The target was a polymerase nucleotidyl transferase domain-containing protein from Thermococcaceae: MNSREKLIKELIERGRKQYLMIKNYHLYLPSIKKACEKIFGNCEVYVFGSVLTGKFTAGSDVDLLIKVPNPPKSLRAKAEVEAKIEELAGLPDYHPFEFHIVDEEGFKWYVEKLKIKLKRVS

The starting antibody Fv, with heavy and light chains each numbered sequentially, was: VH: EVQLVQSGAEVKKPGESLKISCKGSGYSLNIRVVGWVRQMPGKGLEWMGIIYFRQGATRYSPSFQGQVTISADKSITTAYLQWSSLKASDTAMYYCARFRLIDFSWQMDLWGQGTLVTVSS VL: DIVMTQTPLSSPVTLGQPASISCRSSQSLLKSNGINFLSWLQQRPGQPPRLLIYEASNRASGVPDRFSGSGAGTDFTLKISRVEAEDVGVYYCMQTIQYPYTFGGGTKVEIK

The predicted pose of the binder on its target:
């Protein structure tokens, strides 16, 4: 198998793994919530978007709205917090989860302006 | 089994550009955060900066801000350190290291073999 | 920037005897969660550094139990209970409590 064929097969397998994670997203939510609690103390985790409707592809995201008292304020702080969540939750390097980390005011923005349907992670 | 493999030694002249690489090698890699460390000949270690692969964000030591560029290509698990115009004072060994969250803190638990950069007239 | 000061600069030791290395930081490395963000690295001659001790007192994977770390706040110590030939090298403390991360100047351990 030449280098190009090997790369193509790797991309296909990556897509398959991501699709399976999206399909089975609920299995990862307890670990993600525990990670957020360890980082922030108080947190509420909600799912929204295409995974709730079942209309998703391998390129889709699993959108998580994470309400905490003191969310990261800069892009660098956000990157560090997200990396911590990924490490603590044991997520693979390529995963479909998108973390929307907000305070109470940001949470109201999502609910009131976007009027999105939320599913709370217990 | 899991390794960070750096590009080979470089001999350059002042004013030339250079891009050195740090590639994750081995099965089941977990490389999310990579840092660069300088060691000048006969001297100690200096933290240069880090990059978060998935997020693309970088953070530099103030001493290196604007002096180097840290970048990554996450599709091939590779970090880069780059100079637009080398100086003789850039002569040093450069290490990359993976940061892992161990218990409560980030740790450089996996190091590359180093890339010796020599800049002389 | 947090200044990390190591003493001694050089520690010649008779084989089989203990060695003790001090690291002092210009600011506390203790966070409110009770964790000290202090690491020790070992660099053997001609090799890259390796992680030895993390969070002041925890040995990294594969590190022999003759290495121990202690201290809190601004004062930390690395001890080698019985120095072996393979322990020759330079030892660095490093803080990761705040950017920029900084290292101590290093302590060279050598056999006399």
């Amino acid at each position: 198998m030449n280098s190009r064929e090997k790369l193509i097969k790797e991309l296909i397998e990556r897509g398959r793994k991501q699709y399976l994670m999206i399909k089975n997203y609920h299995l990862y939510l307890p670990s993600i919530k525990k990670a957020c609690e360890k980082i922030f103390g108080n947190c509420e985790v909600y799912v929204f978007g295409s995974v709730l409707t079942g209309k998703f592809t391998a390129g889709s995201d699993v959108d998580l709205l994470i309400k905490v008292p003191n969310p990261p304020k800069s892009l660098r702080a956000k990157a560090e917090v997200e990396a911590k969540i990924e490490e603590l939750a044991g997520l693979p390097d390529y995963h479909p989860f998108e973390f929307h980390i907000v305070d109470e005011e940001g949470f109201k923005w999502y609910v009131e302006k976007l009027k999105i349907k939320l599913k709370r992670v217990s | 089994e899991v390794q960070l493999v750096q590009s080979g030694a470089e001999v350059k002249k002042p004013g030339e550009s250079l891009k050195i690489s740090c590639k994750g090698s081995g099965y089941s890699l977990n490389i999310r955060v990579v840092g660069w460390v300088r060691q000048m000949p006969g001297k100690g270690l200096e933290w240069m900066g880090i990059i978060y692969f998935r997020q693309g964000a970088t953070r530099y030591s103030p001493s290196f801000q604007g002096q180097v560029t840290i970048s990554a290509d996450k599709s091939i698990t590779t970090a880069y350190l780059q100079w637009s115009s080398l100086k003789a004072s850039d002569t040093a060994m450069y290490y990359c290291a993976r940061f892992r969250l161990i218990d409560f803190s980030w740790q450089m638990d996996l190091w590359g073999q180093g890339t010796l950069v020599t800049v002389s007239s | 920037d947090i200044v990390m000061t190591q003493t001694p600069l050089s520690s010649p030791v008779t084989l089989g005897q203990p060695a003790s290395i001090s690291c002092r930081s210009s600011q506390s490395l203790l966070k409110s969660n009770g964790i000290n963000f202090l690491s020790w690295l070992q660099q053997r001659p001609g090799q890259p550094p390796r992680l030895l001790i993390y969070e002041a007192s925890n040995r990294a994977s594969g590190v022999p139990d003759r290495f121990s770390g202690s201290g809190a706040g601004t004062d930390f110590t690395l001890k080698i209970s019985r120095v072996e030939a393979e322990d020759v090298g330079v030892y660095y403390c490093m803080q990761t409590i705040q950017y920029p991360y900084t290292f101590g100047g290093g302590t060279k351990v050598e056999i006399k």

All structures and effects on binding described here were computed, not measured in a laboratory.

When heavy Leu29Phe, Tyr52Phe, Arg100His and Phe104Lys were applied, predicted binding fell sharply. Heavy Tyr52 had rested against target Ala79, Glu80 and Ala83, heavy Arg100 had paired with target Glu87, and heavy Phe104 had lain against target Lys38. The variant could not be placed reliably, perhaps reflecting a lost salt bridge and repulsion between lysines.

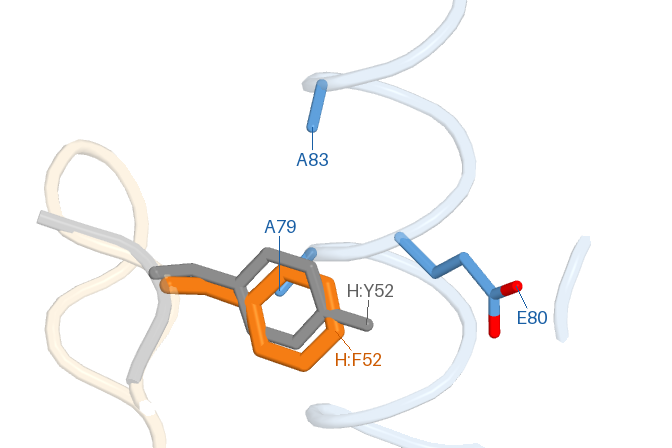
Heavy Tyr52Phe on the earlier pose beside target Ala79, Glu80 and Ala83, with the old side chain gray, the new orange and target residues blue. In every panel, a dashed line is a polar contact in that particular model; only those that persist from model to model count as bonds in the text.

Under the heavy Val33Asp, Tyr52Trp, Asp103Gly and Phe104Leu variant, the modelled interaction was strongly disfavoured. No dependable pose emerged. Heavy Val33 and Tyr52 had both bordered target Ala83, where added charge or bulk may have fitted poorly.

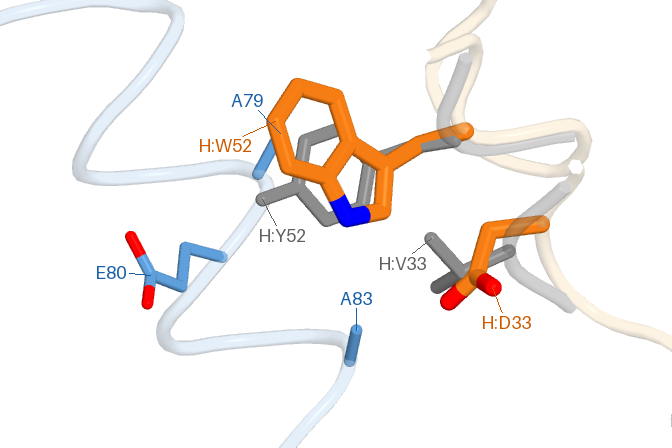
Heavy Tyr52Trp and Val33Asp on the earlier pose, with target Ala79, Glu80 and Ala83.

The complex bearing heavy Trp106Glu was predicted to be far looser than with the working design. The tryptophan, in CDR-H3, had covered target Ala83, Lys84 and Glu87, and without it the pose became uncertain. Glutamate probably both removed broad packing and brought negative charge to an acidic helix.

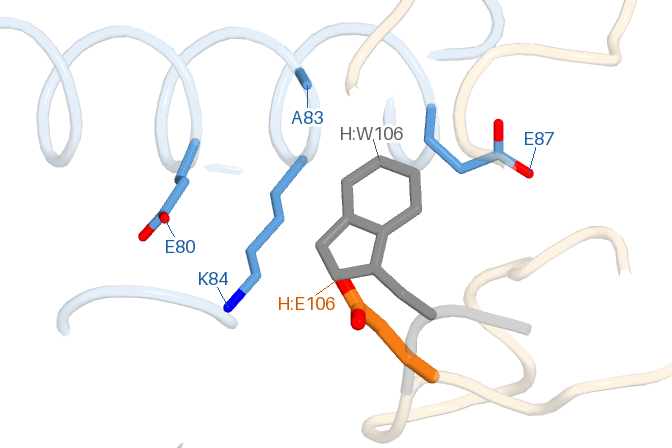
Heavy Trp106Glu with target Glu80, Ala83, Lys84 and Glu87.

For heavy Ile31Lys, Gln55Trp, Ala57Val and Leu101Glu, computed binding went down steeply. Heavy Gln55 had hydrogen-bonded to target Glu82 and Glu86, while heavy Leu101 had nestled against target Lys84, Glu87 and Leu88. Disrupting either patch could have mattered, but no trustworthy pose remained to show it.

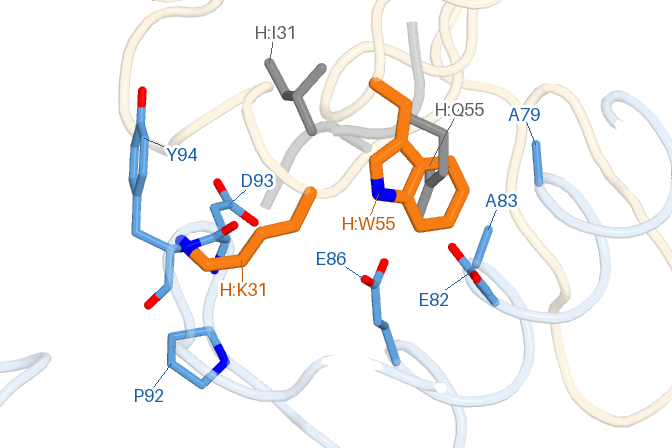
Heavy Gln55Trp and Ile31Lys on the earlier pose, with target Glu82, Glu86 and Asp93.

When heavy Leu29Ala, Arg54Leu, Phe104Leu and Trp106Ala were introduced, predicted binding dropped greatly, leaving no clear pose. Heavy Arg54 had formed salt bridges with target Glu86 and Glu98 and hydrogen bonds to the target backbone at His95 and Phe97. A leucine side chain could supply neither, and alanine lacked tryptophan's packing surface.

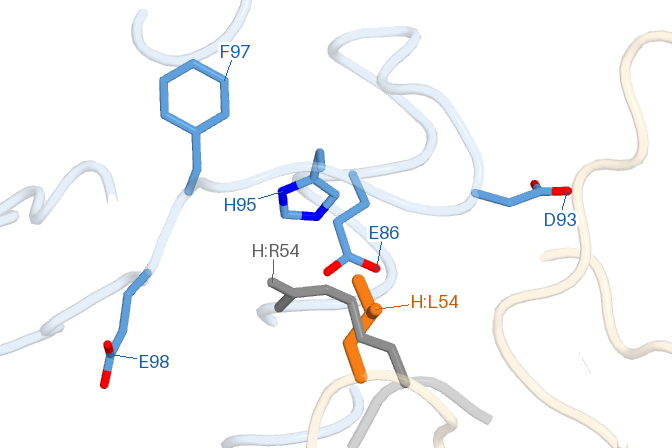
Heavy Arg54Leu with target Glu86, His95, Phe97 and Glu98.

Under the light Lys31Asn variant, the modelled interaction was strongly favoured, and this became the working design. Neither residue at this CDR-L1 position touched the target consistently, so the contacts did not explain the gain.

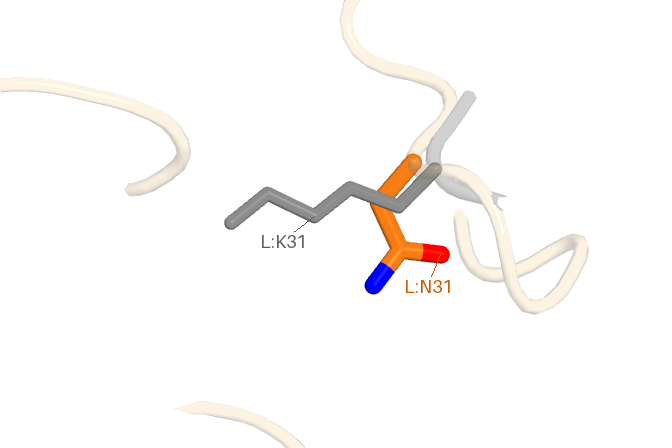
Light Lys31Asn, with no target residue near enough to draw.

The complex bearing heavy Ala57Val, Phe99Leu and Phe104Asp was predicted to be tighter, and all three mutations were kept. In CDR-H2, heavy Ala57 had only grazed target Ala79, whereas valine packed against target Leu75, Arg76 and Ala79. In CDR-H3, heavy Asp104 replaced packing on target Lys38 with a salt bridge. Heavy Arg59 also gained a salt bridge to target Glu80, while heavy position 99 made no lasting contact.

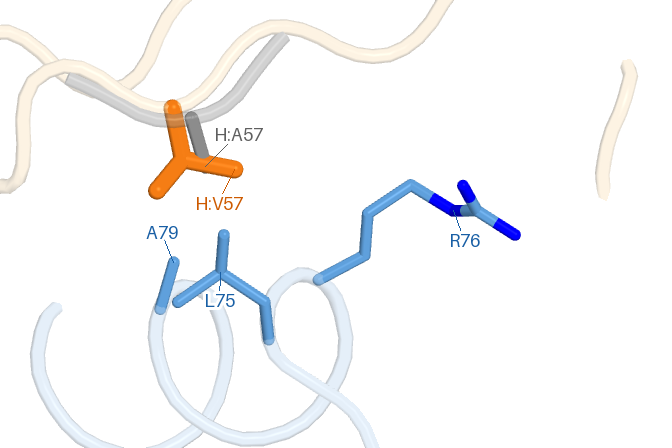
Heavy Ala57Val with target Leu75, Arg76 and Ala79.

For heavy Arg100Trp, Asp104Glu and Trp106Pro, computed binding went down sharply, and no reliable pose was found. Heavy Arg100 and Asp104 had paired with target Glu87 and Lys38, respectively, and heavy Trp106 had both packed on the helix and hydrogen-bonded to target Glu80. Losing the positive charge and indole ring plausibly hurt, and proline may have distorted CDR-H3.

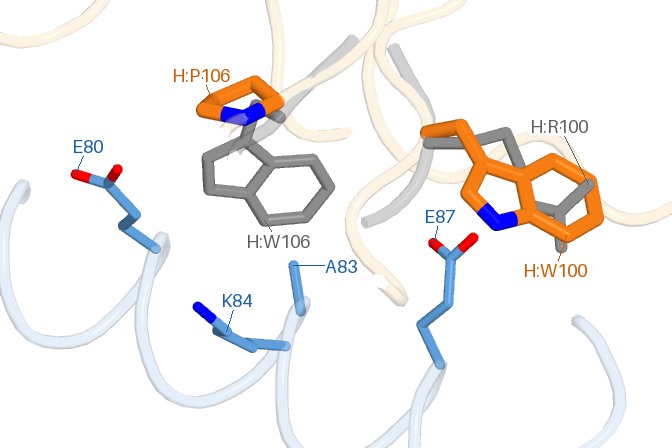
Heavy Trp106Pro and Arg100Trp with target Glu80, Ala83, Lys84 and Glu87.

When heavy Ile31Val, Arg32Tyr, Arg54Lys and Asp104Glu were applied, predicted binding fell far below that of the working design. Heavy Tyr32 preserved packing but lost arginine's salt bridges to target Glu87 and Asp93. Heavy Lys54 still paired with target Glu86 but no longer hydrogen-bonded to target His95, and heavy Glu104 failed to hold target Lys38. These losses apparently outweighed a new backbone hydrogen bond from heavy Val31 to target Asp93.

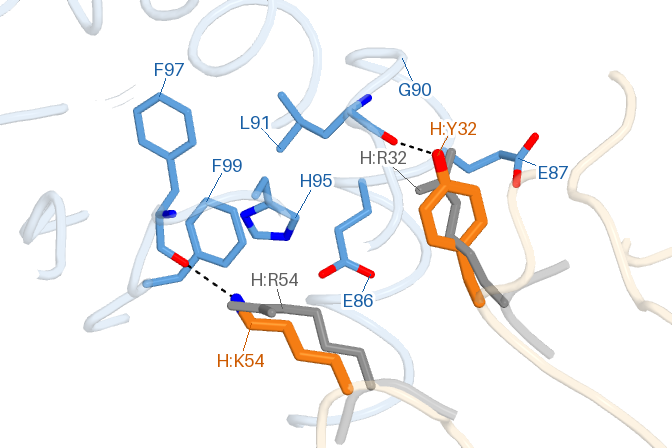
Heavy Arg32Tyr and Arg54Lys with target Glu86, Glu87, Leu91, His95 and Phe97.

Under the heavy Ser28Tyr, Leu29Arg and Asn30Lys variant, the modelled interaction was disfavoured. In CDR-H1, heavy Leu29 had brushed target Asp93, whereas arginine sat near target Arg14 and probably repelled it. Heavy Lys30 gained a backbone hydrogen bond to target Asp93, but heavy Arg59 lost its salt bridge to target Glu80.

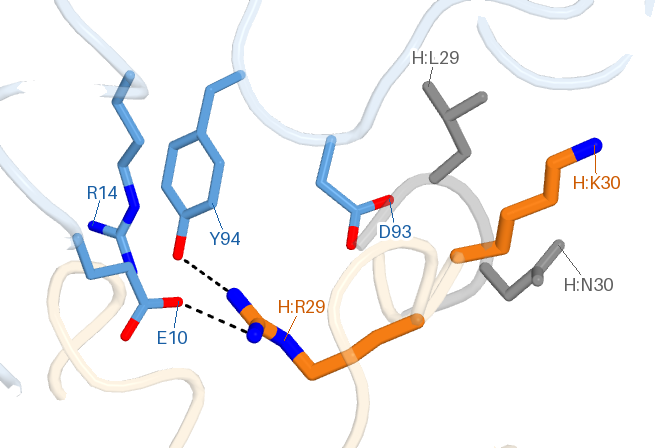
Heavy Leu29Arg and Asn30Lys near target Arg14 and Asp93, with the old binder laid onto the new pose.

The complex bearing heavy Ser28Gly was predicted to be about as tight as the working design's, and the mutation was not kept. Neither residue engaged the target steadily, consistent with a position peripheral to the interface.

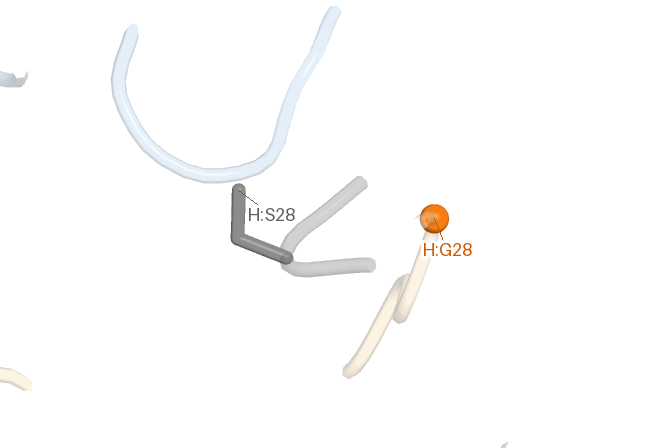
Heavy Ser28Gly, with the old binder laid onto the new pose and no target residue nearby.

For heavy Val57Ala, computed binding went down, so valine stayed. The reversion gave up packing against target Leu75, Arg76 and Ala79 for a glancing contact with Ala79. As a lone mutation, it suggested that valine's two extra methyl groups usefully filled this space.

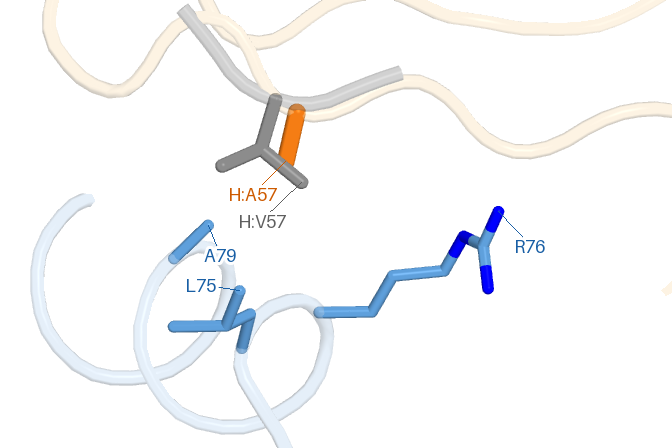
Heavy Val57Ala with target Leu75, Arg76 and Ala79.

When heavy Arg54Thr, Val57Thr, Thr58Gln and Trp106Lys were introduced, predicted binding dropped steeply. Heavy Thr54 reduced arginine's network to a hydrogen bond with target Glu86, and heavy Thr57 packed only against target Ala79. Heavy Lys106 formed a salt bridge with target Glu80 but lost tryptophan's packing, while heavy Arg32 and Arg59 lost salt bridges. The new charge pair and contacts gained elsewhere evidently did not compensate.

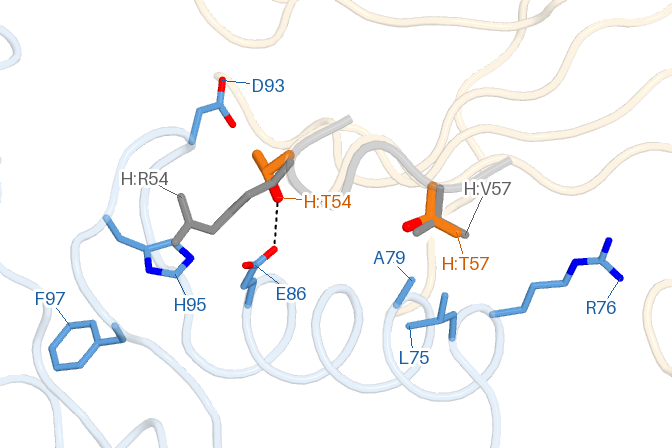
Heavy Arg54Thr and Val57Thr with target Leu75, Arg76, Ala79, Glu86 and His95.

Under the variant combining heavy Asn30Thr, Val34Leu and Met108Tyr with light Phe37Tyr, the modelled interaction was favoured, and all four entered the working design. Heavy Thr30 skimmed target Asp93, as asparagine had, and also target Glu87; the others made no steady contact. Hydrogen bonds appeared from heavy Tyr52 and light Tyr99 to target Glu80, and from heavy Arg59 to the backbone of target Arg76. The mutations may together have adjusted the loops.

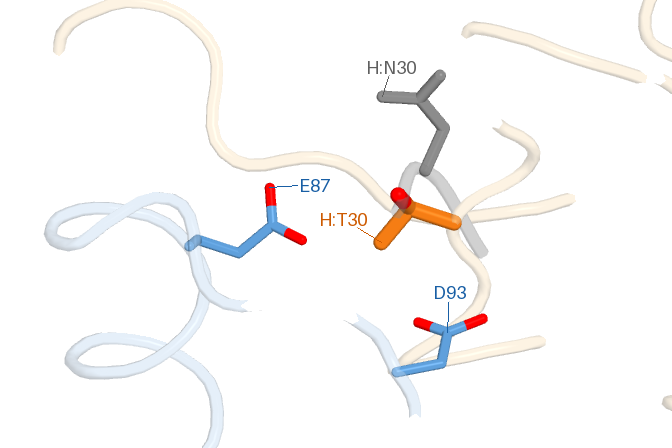
Heavy Asn30Thr with target Glu87 and Asp93.

The complex bearing heavy Ile31Leu and Leu99Asp with light Thr96Asn was predicted to be much looser. Heavy position 31 kept its backbone hydrogen bond to target Asp93, and the other two sites still lacked steady contacts. Hydrogen bonds shifted elsewhere, with losses including heavy Arg59 to target Arg76 and heavy Trp106 to target Glu80. A charge at the base of CDR-H3 may have unsettled the loop, although it was not tested alone.

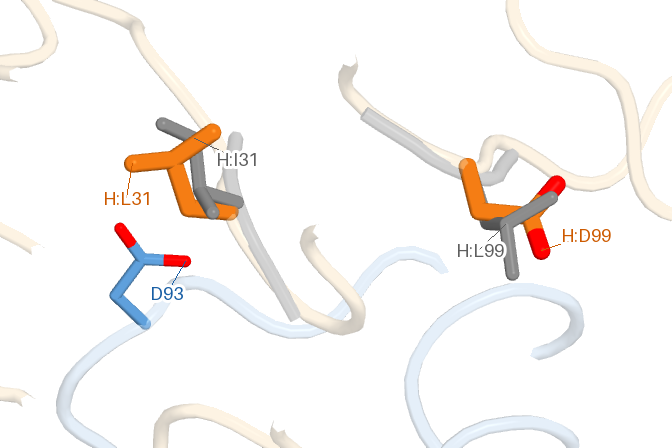
Heavy Ile31Leu and Leu99Asp with target Asp93.

For heavy Ile31Gly, Leu99Phe and Tyr108Phe, computed binding went down greatly. Contacts at the mutated sites were unchanged, but heavy Tyr52, Arg59 and Leu101 lost hydrogen bonds to target Glu80, Arg76 and Glu87, respectively. This pointed to an indirect effect on loop shape.

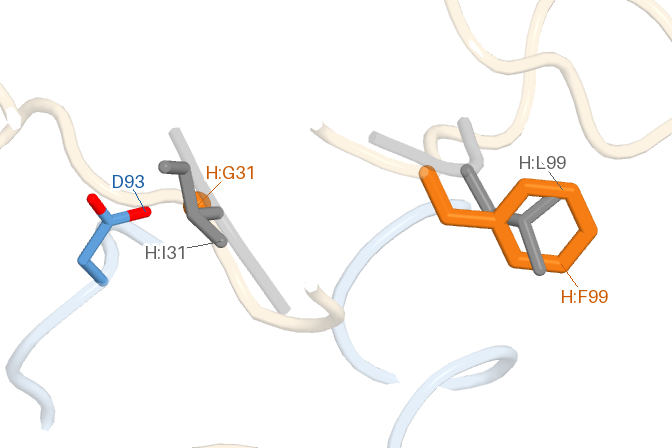
Heavy Ile31Gly and Leu99Phe with target Asp93.

The best design carried heavy Asn30Thr, Val34Leu, Ala57Val, Phe99Leu, Phe104Asp and Met108Tyr with light Lys31Asn and Phe37Tyr. It had a confidently modelled interface and was predicted to bind far better than the starting Fv: VH: EVQLVQSGAEVKKPGESLKISCKGSGYSLTIRVLGWVRQMPGKGLEWMGIIYFRQGVTRYSPSFQGQVTISADKSITTAYLQWSSLKASDTAMYYCARLRLIDDSWQYDLWGQGTLVTVSS VL: DIVMTQTPLSSPVTLGQPASISCRSSQSLLNSNGINYLSWLQQRPGQPPRLLIYEASNRASGVPDRFSGSGAGTDFTLKISRVEAEDVGVYYCMQTIQYPYTFGGGTKVEIK

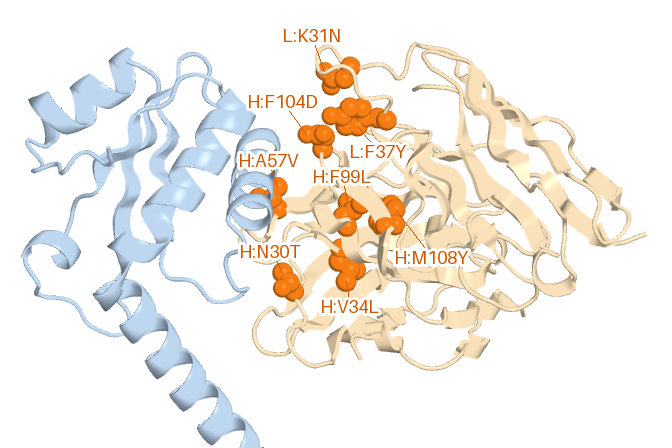
The final complex, with the target pale blue, the binder pale orange and side chains differing from the start as orange spheres.

Overall, the predictions favoured arginines at heavy 32, 54 and 100 facing the target's acidic Glu86, Glu87 and Asp93, and aspartate at heavy 104 opposite target Lys38, although these positions were only mutated alongside others. Along the target helix from Leu75 to Leu88, they favoured aromatic or aliphatic packing by heavy Tyr52, Val57, Leu101 and Trp106, with single mutations supporting Val57 and Trp106. Hydrogen bonds from heavy Tyr52, Gln55, Arg59 and Trp106 and light Tyr99 completed that surface. Away from direct contact, light Asn31 was strongly preferred to lysine.

The changes to avoid, on these predictions, were replacing heavy Trp106, shrinking heavy Val57 and, less certainly, removing the interface arginines, placing positive charge near target Arg14 or disturbing heavy Ile31 and Leu99.